# Substitutions in a Minibinder Against an Actinomycete Polyketide Cyclase Domain

A proline in a target loop, flanked by a glutamine and an isoleucine, gives this binding site its most distinctive feature: a rigid, apolar patch beside strands that carry both aromatic and charged side chains. The target is a polyketide cyclase/dehydrase and lipid transport protein from Actinomycetes, and the binder is an 84-residue helical minibinder. Everything below, structures and outcomes alike, is computed; no assay has tested any of it.

Target sequence: MPTVDLVDESYLRAPVERVASVVHEQGRWAQWWPELRPVVFMDRGAAGIRWNITGALVGSMEIWLEAYVQPIGGVLLHFYLRADPTAPGSMTEPAPRSGRAATSESVRWAKANKVNLWNLKDEMEAGIRREGGSIAARNERGADRPVRGADEAGQLG

Starting binder sequence: DIDELKRMLRKVLEVAVALAEEEDDDDDRNEFIKMVIKIQKKFERLIEEGKDPEKISKVLQQLYDYFKSGNDDKIVLERFIKDI

Folding the sequences together gives this model.
Amino acid sequence: MPTVDLVDESYLRAPVERVASVVHEQGRWAQWWPELRPVVFMDRGAAGIRWNITGALVGSMEIWLEAYVQPIGGVLLHFYLRADPTAPGSMTEPAPRSGRAATSESVRWAKANKVNLWNLKDEMEAGIRREGGSIAARNERGADRPVRGADEAGQLG
Amino acid sequence: DIDELKRMLRKVLEVAVALAEEEDDDDDRNEFIKMVIKIQKKFERLIEEGKDPEKISKVLQQLYDYFKSGNDDKIVLERFIKDI
């Protein structure tokens, strides 16, 4: 059981290609996760990225972008973080926590990530307000239909 | 008729999105859109399963009329979904 087992989602009123472009910027990863070193494990293009992470946590992280065609448009962003804190002086040695310590660690990461999601949403949707709303959020193709919970990270891992 | 049910669902989604665009509060609009996403997913599953298409059609018409009248109460919408 990882100490941090975070799942969150945010609806972004923007075309999936624009959201994916931002998600792929390594400078953004440094801003969002200054305590982590994300290394791409699987790049799914417009559908998102999976990283292996080291640093303050060791484990895995994923963003999955679920695009909606009109009339809904936009992107439902799914965020996953499954990781343990690292031992003092290590970026890779897990020091898992349990009980209240695990809950406290998980809440801290959840709150930090919620701020990142809010900032991303504001940035994406500020552009929409300037570009006329639903046209600017248009996707030409809906999300690929992966079985997220049964994918490589969920059940076989 | 599966194609007819899909056309009805699209019309429901169109009027719901138009209603969402009238909401000035970004958080309220996004919570409403998440509910609209739930509706799309639920009815796509029901239509694909093919159980009781007359009931699916009736609830889709009720949702259309509800949104067309400018209504967006989350509790009422959850009851529409739960009752089917």

The proline is the target's P71, between Q70 and I72. In the starting model, binder helix 1 covers this loop with L13, E14 and V17, while R10 hydrogen-bonds to the backbone of Q70 and E21 forms a salt bridge with the target's R13. Binder helix 2 lies along the strands: I33 and I37 meet Y11, I37 and Q40 meet Y68 and I72, and K41 pairs with E66. Each trial below is compared with the parent sequence, meaning the best design so far.

## 1. E21R, D26N and I37L

Following E21R, D26N and I37L, predicted binding to the target is greatly reduced, and the parent sequence stays as it is. In the parent, E21 on helix 1 pairs with the target's R13. On helix 2, D26 pairs with R129 but lies near the like-charged E125, and I37 packs against Y11, Y68 and I72. The model finds no reliable placement for the variant, so its new contacts are unknown. One likely contributor is E21R, which sets a positive charge opposite R13, though the three substitutions are not separated.

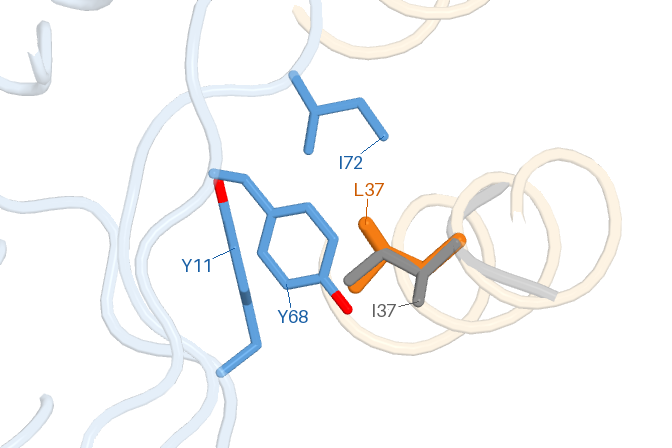
Close-up of I37L laid onto the earlier pose, with the old side chain in gray, the new one in orange and target residues Y11, Y68 and I72 in blue. Each close-up shows one of several predicted models, with close polar atoms joined by dashes; the discussion ignores those that don't recur across predictions.

## 2. V17L

In terms of predicted binding, V17L is a large step backward from the parent sequence, which is retained. V17 sits on helix 1 and packs against the target's P71 and I72. Leucine is also apolar, yet the variant has no dependable pose. As the only change, V17L accounts for the loss; perhaps the larger side chain does not fit where valine does.

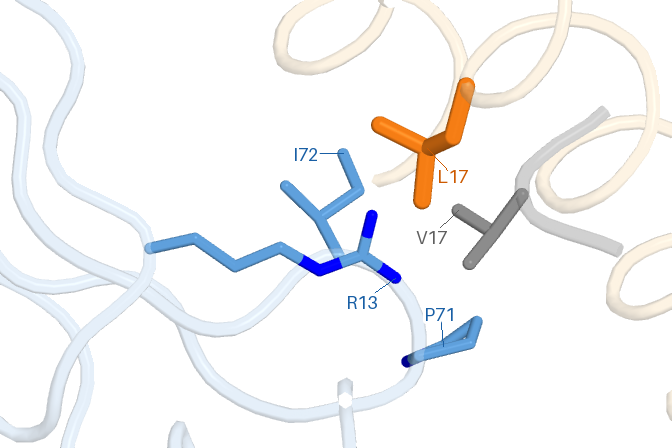
Close-up of V17L, with target residues R13, P71 and I72.

## 3. D26A, K34R and K41V

What D26A, K34R and K41V produce together, where the target is concerned, is much weaker predicted binding, so the parent sequence remains in place. All three positions are on helix 2. D26 has its salt bridge with R129, K34 only grazes E9 and Y11, and K41 forms a salt bridge with E66 and a hydrogen bond to Y68. The variant's pose is too uncertain to read. Valine cannot replace lysine's charge opposite E66, which may contribute, but the trial does not isolate K41V.

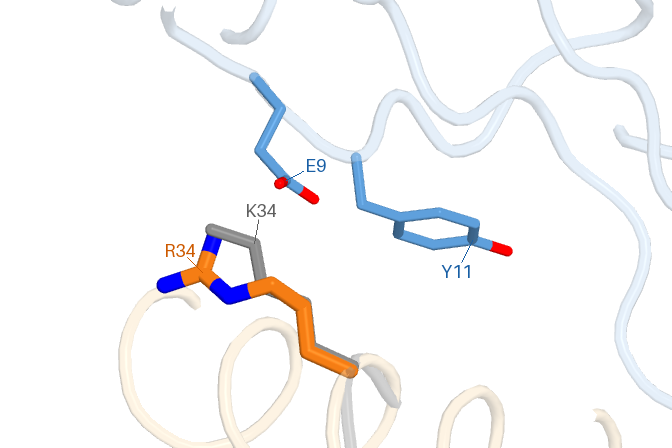
Close-up of K34R laid onto the earlier pose, with target residues E9 and Y11.

## 4. D26P and V36L

Following D26P and V36L, predicted binding to the target is essentially unaltered, and the parent sequence is kept. On helix 2, D26 gives up both its salt bridge with R129 and its unfavorable proximity to E125; P26 has only a marginal contact with K121. V36 packs against the target's I72, whereas L36 just brushes it. The lost attraction and the relieved repulsion at position 26 may roughly cancel, although V36L could also be masking an effect.

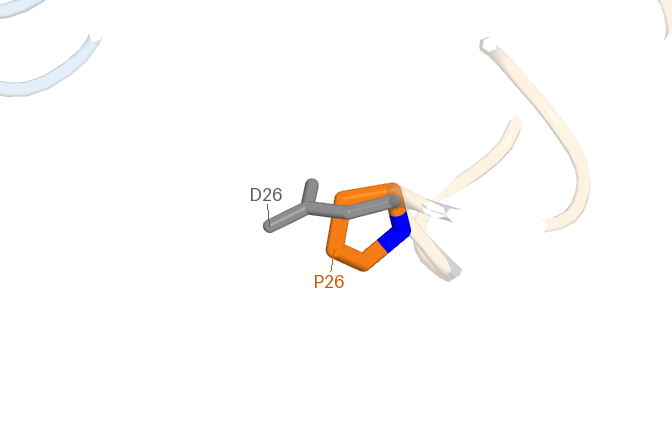
Close-up of D26P, with the old binder laid onto the new pose and no target residue close enough to be drawn.

## 5. R10M

In terms of predicted binding, R10M is neither a clear gain nor a loss relative to the parent sequence, which carries on unchanged. R10, on helix 1, hydrogen-bonds to the backbone of the target's Q70. M10 cannot keep that bond through its side chain, but packs against P71 instead. The new apolar contact plausibly compensates for the lost polar one.

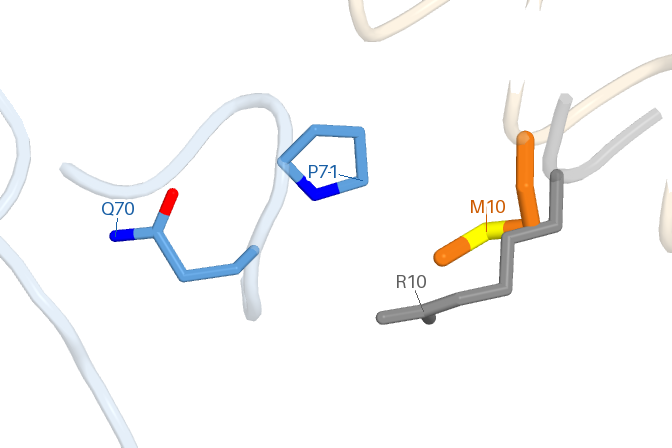
Close-up of R10M, with target residues Q70 and P71.

## 6. L13A and V36L

What L13A and V36L produce, where the target is concerned, is weaker predicted binding, and the parent sequence is retained. L13, on helix 1, packs against the target's P71; A13 still touches it. On helix 2, V36 packs against I72, while L36 makes only slight contact. Alanine offers less apolar surface to the proline, which may explain part of the loss. V36L was roughly neutral alongside D26P, but neither substitution is tested alone.

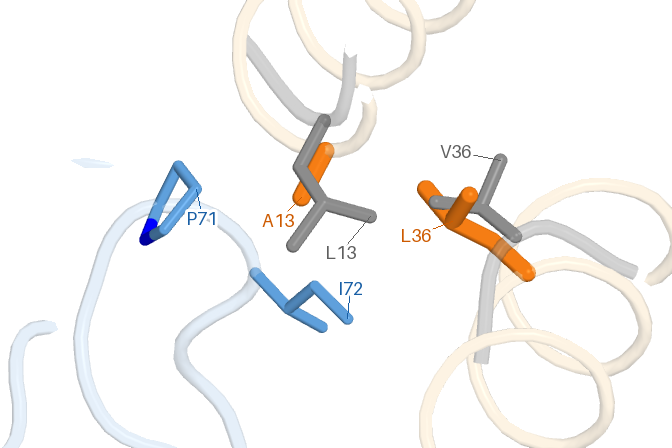
Close-up of L13A and V36L, with target residues P71 and I72.

## 7. E14S and I33L

Following E14S and I33L, predicted binding to the target is greatly reduced, and the parent sequence does not change. E14, on helix 1, packs against the target's P71, and I33, on helix 2, packs against Y11. No trustworthy pose emerges for the variant. Serine is shorter than glutamate and has less to lay against P71, a possible factor, but the effect cannot be divided between the two positions.

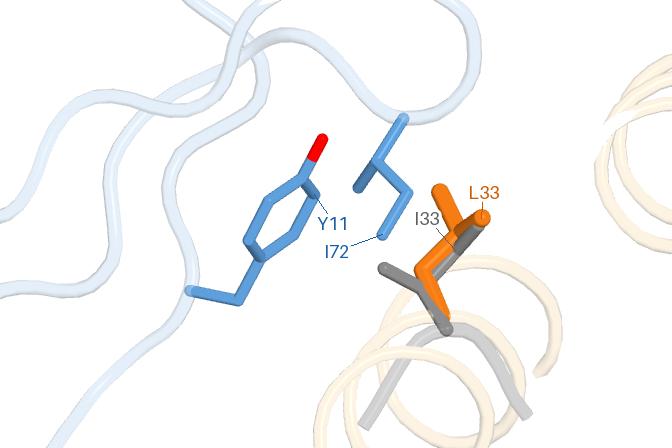
Close-up of I33L, with target residues Y11 and I72.

## 8. E14Q, K34R and K41M

In terms of predicted binding, E14Q, K34R and K41M together are a large step backward from the parent sequence, which stands. E14 packs against the target's P71 from helix 1. On helix 2, K34 lies at the edge of E9 and Y11, and K41 engages E66 and Y68. The variant's interface cannot be read with confidence. Methionine has no charge to pair with E66, a plausible part of the loss, but the substitutions remain entangled.

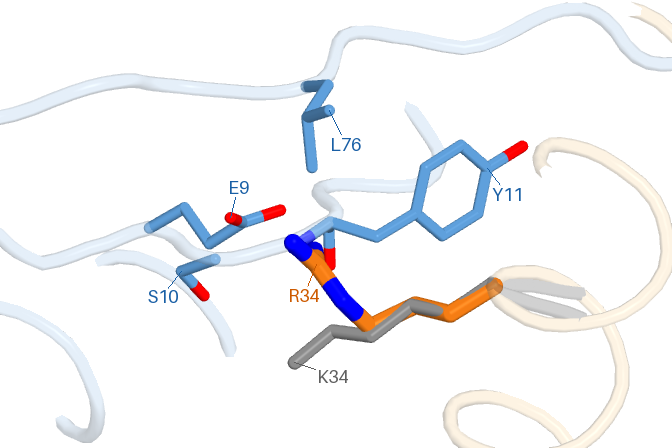
Close-up of K34R laid onto the earlier pose, with target residues E9, S10, Y11 and L76.

## 9. I33F and K74A

What I33F and K74A produce, where the target is concerned, is tighter predicted binding, and both enter the parent sequence. On helix 2, I33 packs against the target's Y11; F33 keeps that contact and adds R13. Nearby, I37 gains packing on L76. Position 74, on helix 4, has no steady target contact before or after. The broader aromatic side chain of F33 probably helps by covering more of the target, though K74A is not tested separately.

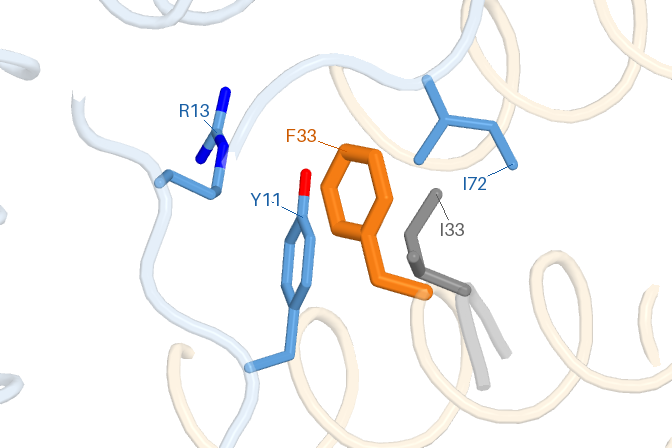
Close-up of I33F, with target residues Y11, R13 and I72.

## 10. V17R and R29M

Following V17R and R29M, predicted binding to the target is greatly reduced, and the parent sequence is unchanged. V17 packs against the target's P71 and I72 from helix 1, while R29, on helix 2, sits near the like-charged R13. The variant yields no pose firm enough to interpret. R29M removes a repulsion, but V17R brings a charge to an apolar patch, which may be the costlier change.

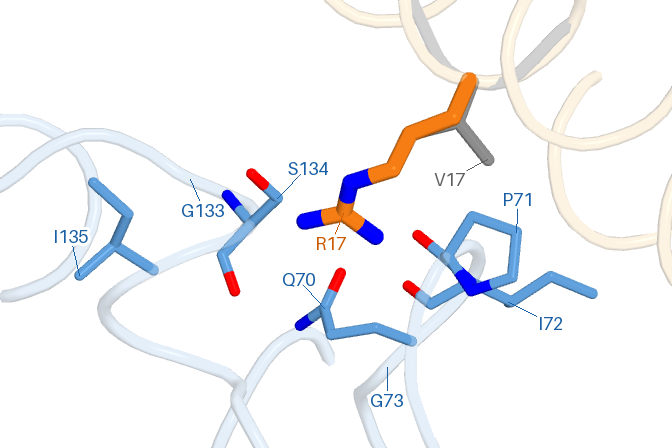
Close-up of V17R laid onto the earlier pose, with target residues Q70, P71, I72, G73, G133, S134 and I135.

## 11. F33L

In terms of predicted binding, F33L is a large step backward from the parent sequence, which keeps F33. This helix 2 residue packs against the target's Y11 and R13; L33 retains only Y11. The whole pose shifts: N30 gains packing on Y11, but R10 loses its hydrogen bond to the backbone of Q70. Leucine is smaller and not aromatic, so it probably cannot cover the same surface.

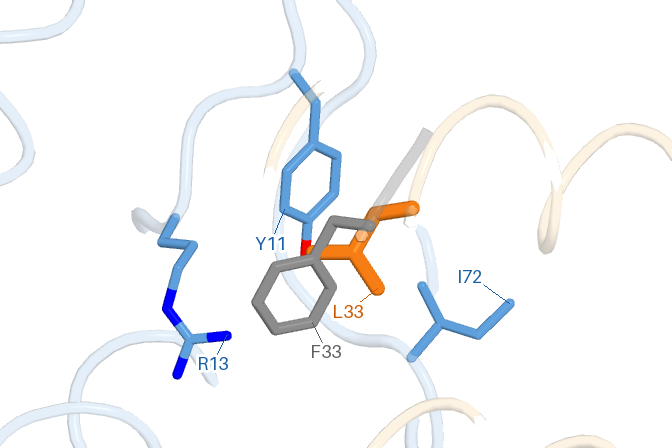
Close-up of F33L, with target residues Y11, R13 and I72.

## 12. R10L, E14V and K41Y

What R10L, E14V and K41Y produce, where the target is concerned, is much weaker predicted binding, and the parent sequence is retained. On helix 1, R10 hydrogen-bonds to the backbone of Q70 and E14 packs against P71; on helix 2, K41 forms a salt bridge with E66. The new contacts cannot be assigned reliably. Tyrosine lacks the positive charge that pairs with E66, which may matter here, but no single substitution can be blamed.

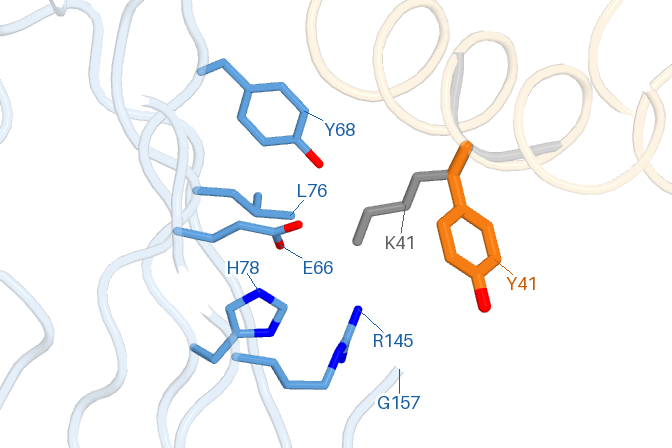
Close-up of K41Y laid onto the earlier pose, with target residues E66, Y68, L76, H78, R145 and G157.

## 13. F33E

Following F33E, predicted binding to the target is greatly reduced, and F33 stays in the parent sequence. The phenylalanine packs against the target's Y11 and R13 from helix 2. Glutamate could in principle attract R13, yet the model reaches no settled pose. Losing the aromatic surface that covers Y11 likely outweighs any such attraction.

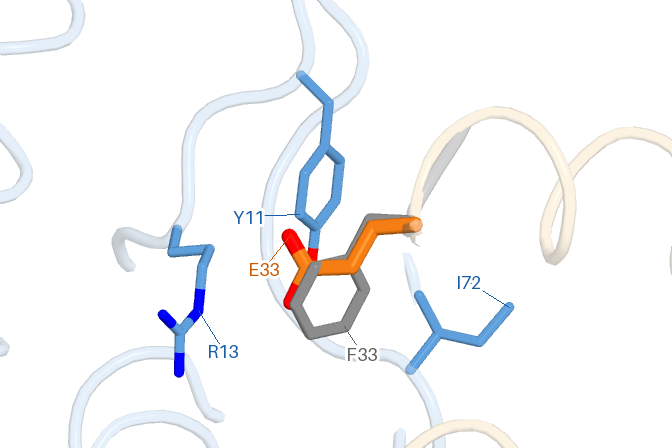
Close-up of F33E laid onto the earlier pose, with target residues Y11, R13 and I72.

## 14. N30Q

In terms of predicted binding, N30Q is an improvement over the parent sequence and is carried forward. N30, on helix 2, packs against and hydrogen-bonds to the target's K121. Q30 keeps the packing, adds W118, and exchanges that bond for hydrogen bonds to S10 and the backbone of Y11. D26 now packs on W118 but nears the like-charged D122, K34 packs on E9, and R10 loses its bond to Q70. Glutamine has the same amide on a longer chain, which probably gives it this extra reach.

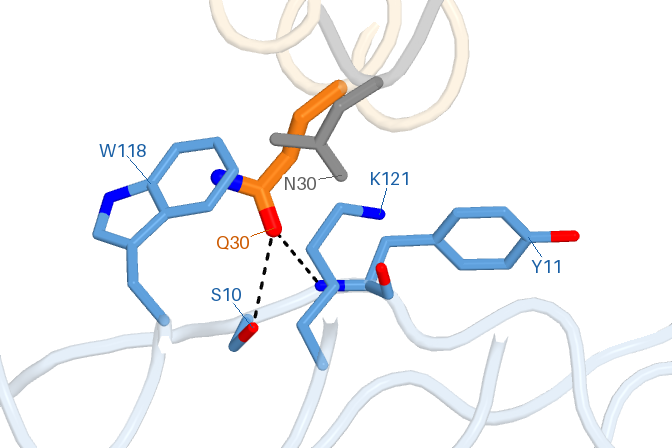
Close-up of N30Q, with target residues S10, Y11, W118 and K121.

## 15. V12T, D27E and Q40Y

What V12T, D27E and Q40Y produce, where the target is concerned, is tighter predicted binding, and all three join the parent sequence. Position 12, on helix 1, has no steady target contact either way. On helix 2, E27 packs against W118 as D27 did, and Y40 meets Y68 and I72 as Q40 did. Elsewhere, L13 gains I72, and K34 gains L76 as I37 loses it. Tyrosine's larger aromatic surface may strengthen the packing at position 40, but the trial does not isolate it.

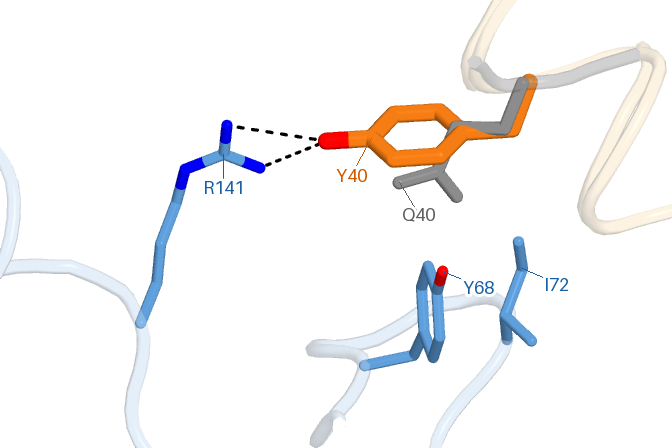
Close-up of Q40Y, with target residues Y68, I72 and R141.

## The best design

The product of trial 15 is the best design overall, predicted to bind far better than the starting sequence. It carries V12T, D27E, N30Q, I33F, Q40Y and K74A.

Final binder sequence: DIDELKRMLRKTLEVAVALAEEEDDDEDRQEFFKMVIKIYKKFERLIEEGKDPEKISKVLQQLYDYFKSGNDDAIVLERFIKDI

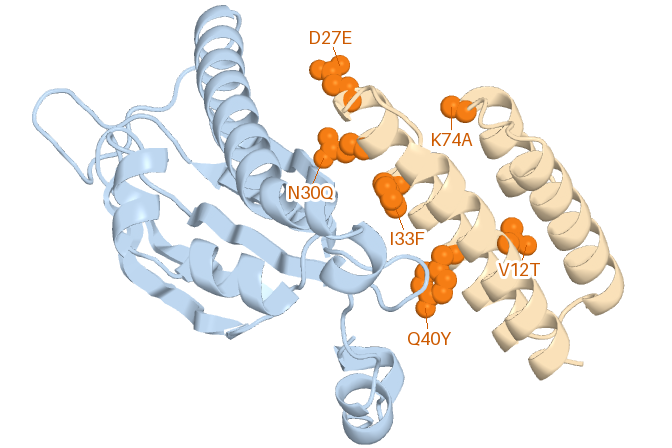
The whole final complex, with the target in pale blue, the binder in pale orange and the side chains that differ from the start as orange spheres.

## What this target wants from a binder

The predictions favor a compact, apolar helix 1 over the target's P71 and I72. Valine is the best choice tried at binder position 17: leucine alone is sharply unfavorable, and arginine fails in combination. Leucine at position 13 suits the same patch, with alanine doubtful. Position 10 is more tolerant, since methionine alone matches arginine.

On helix 2, position 33 wants a large aromatic side chain against Y11 and R13; leucine and glutamate each undo the benefit of phenylalanine. Position 30 wants a long amide, with glutamine reaching S10, Y11 and W118. Tyrosine at position 40 looks favorable beside Y68 and I72, though it is untested alone.

Charge should match its surroundings. Lysine at position 41 faces E66, and glutamate at position 21 faces R13; every trial replacing either is predicted to be much worse, but always alongside other changes. The same doubt applies to replacing E14. The clearest things to avoid are extra bulk at position 17 and the loss of aromatic surface at position 33.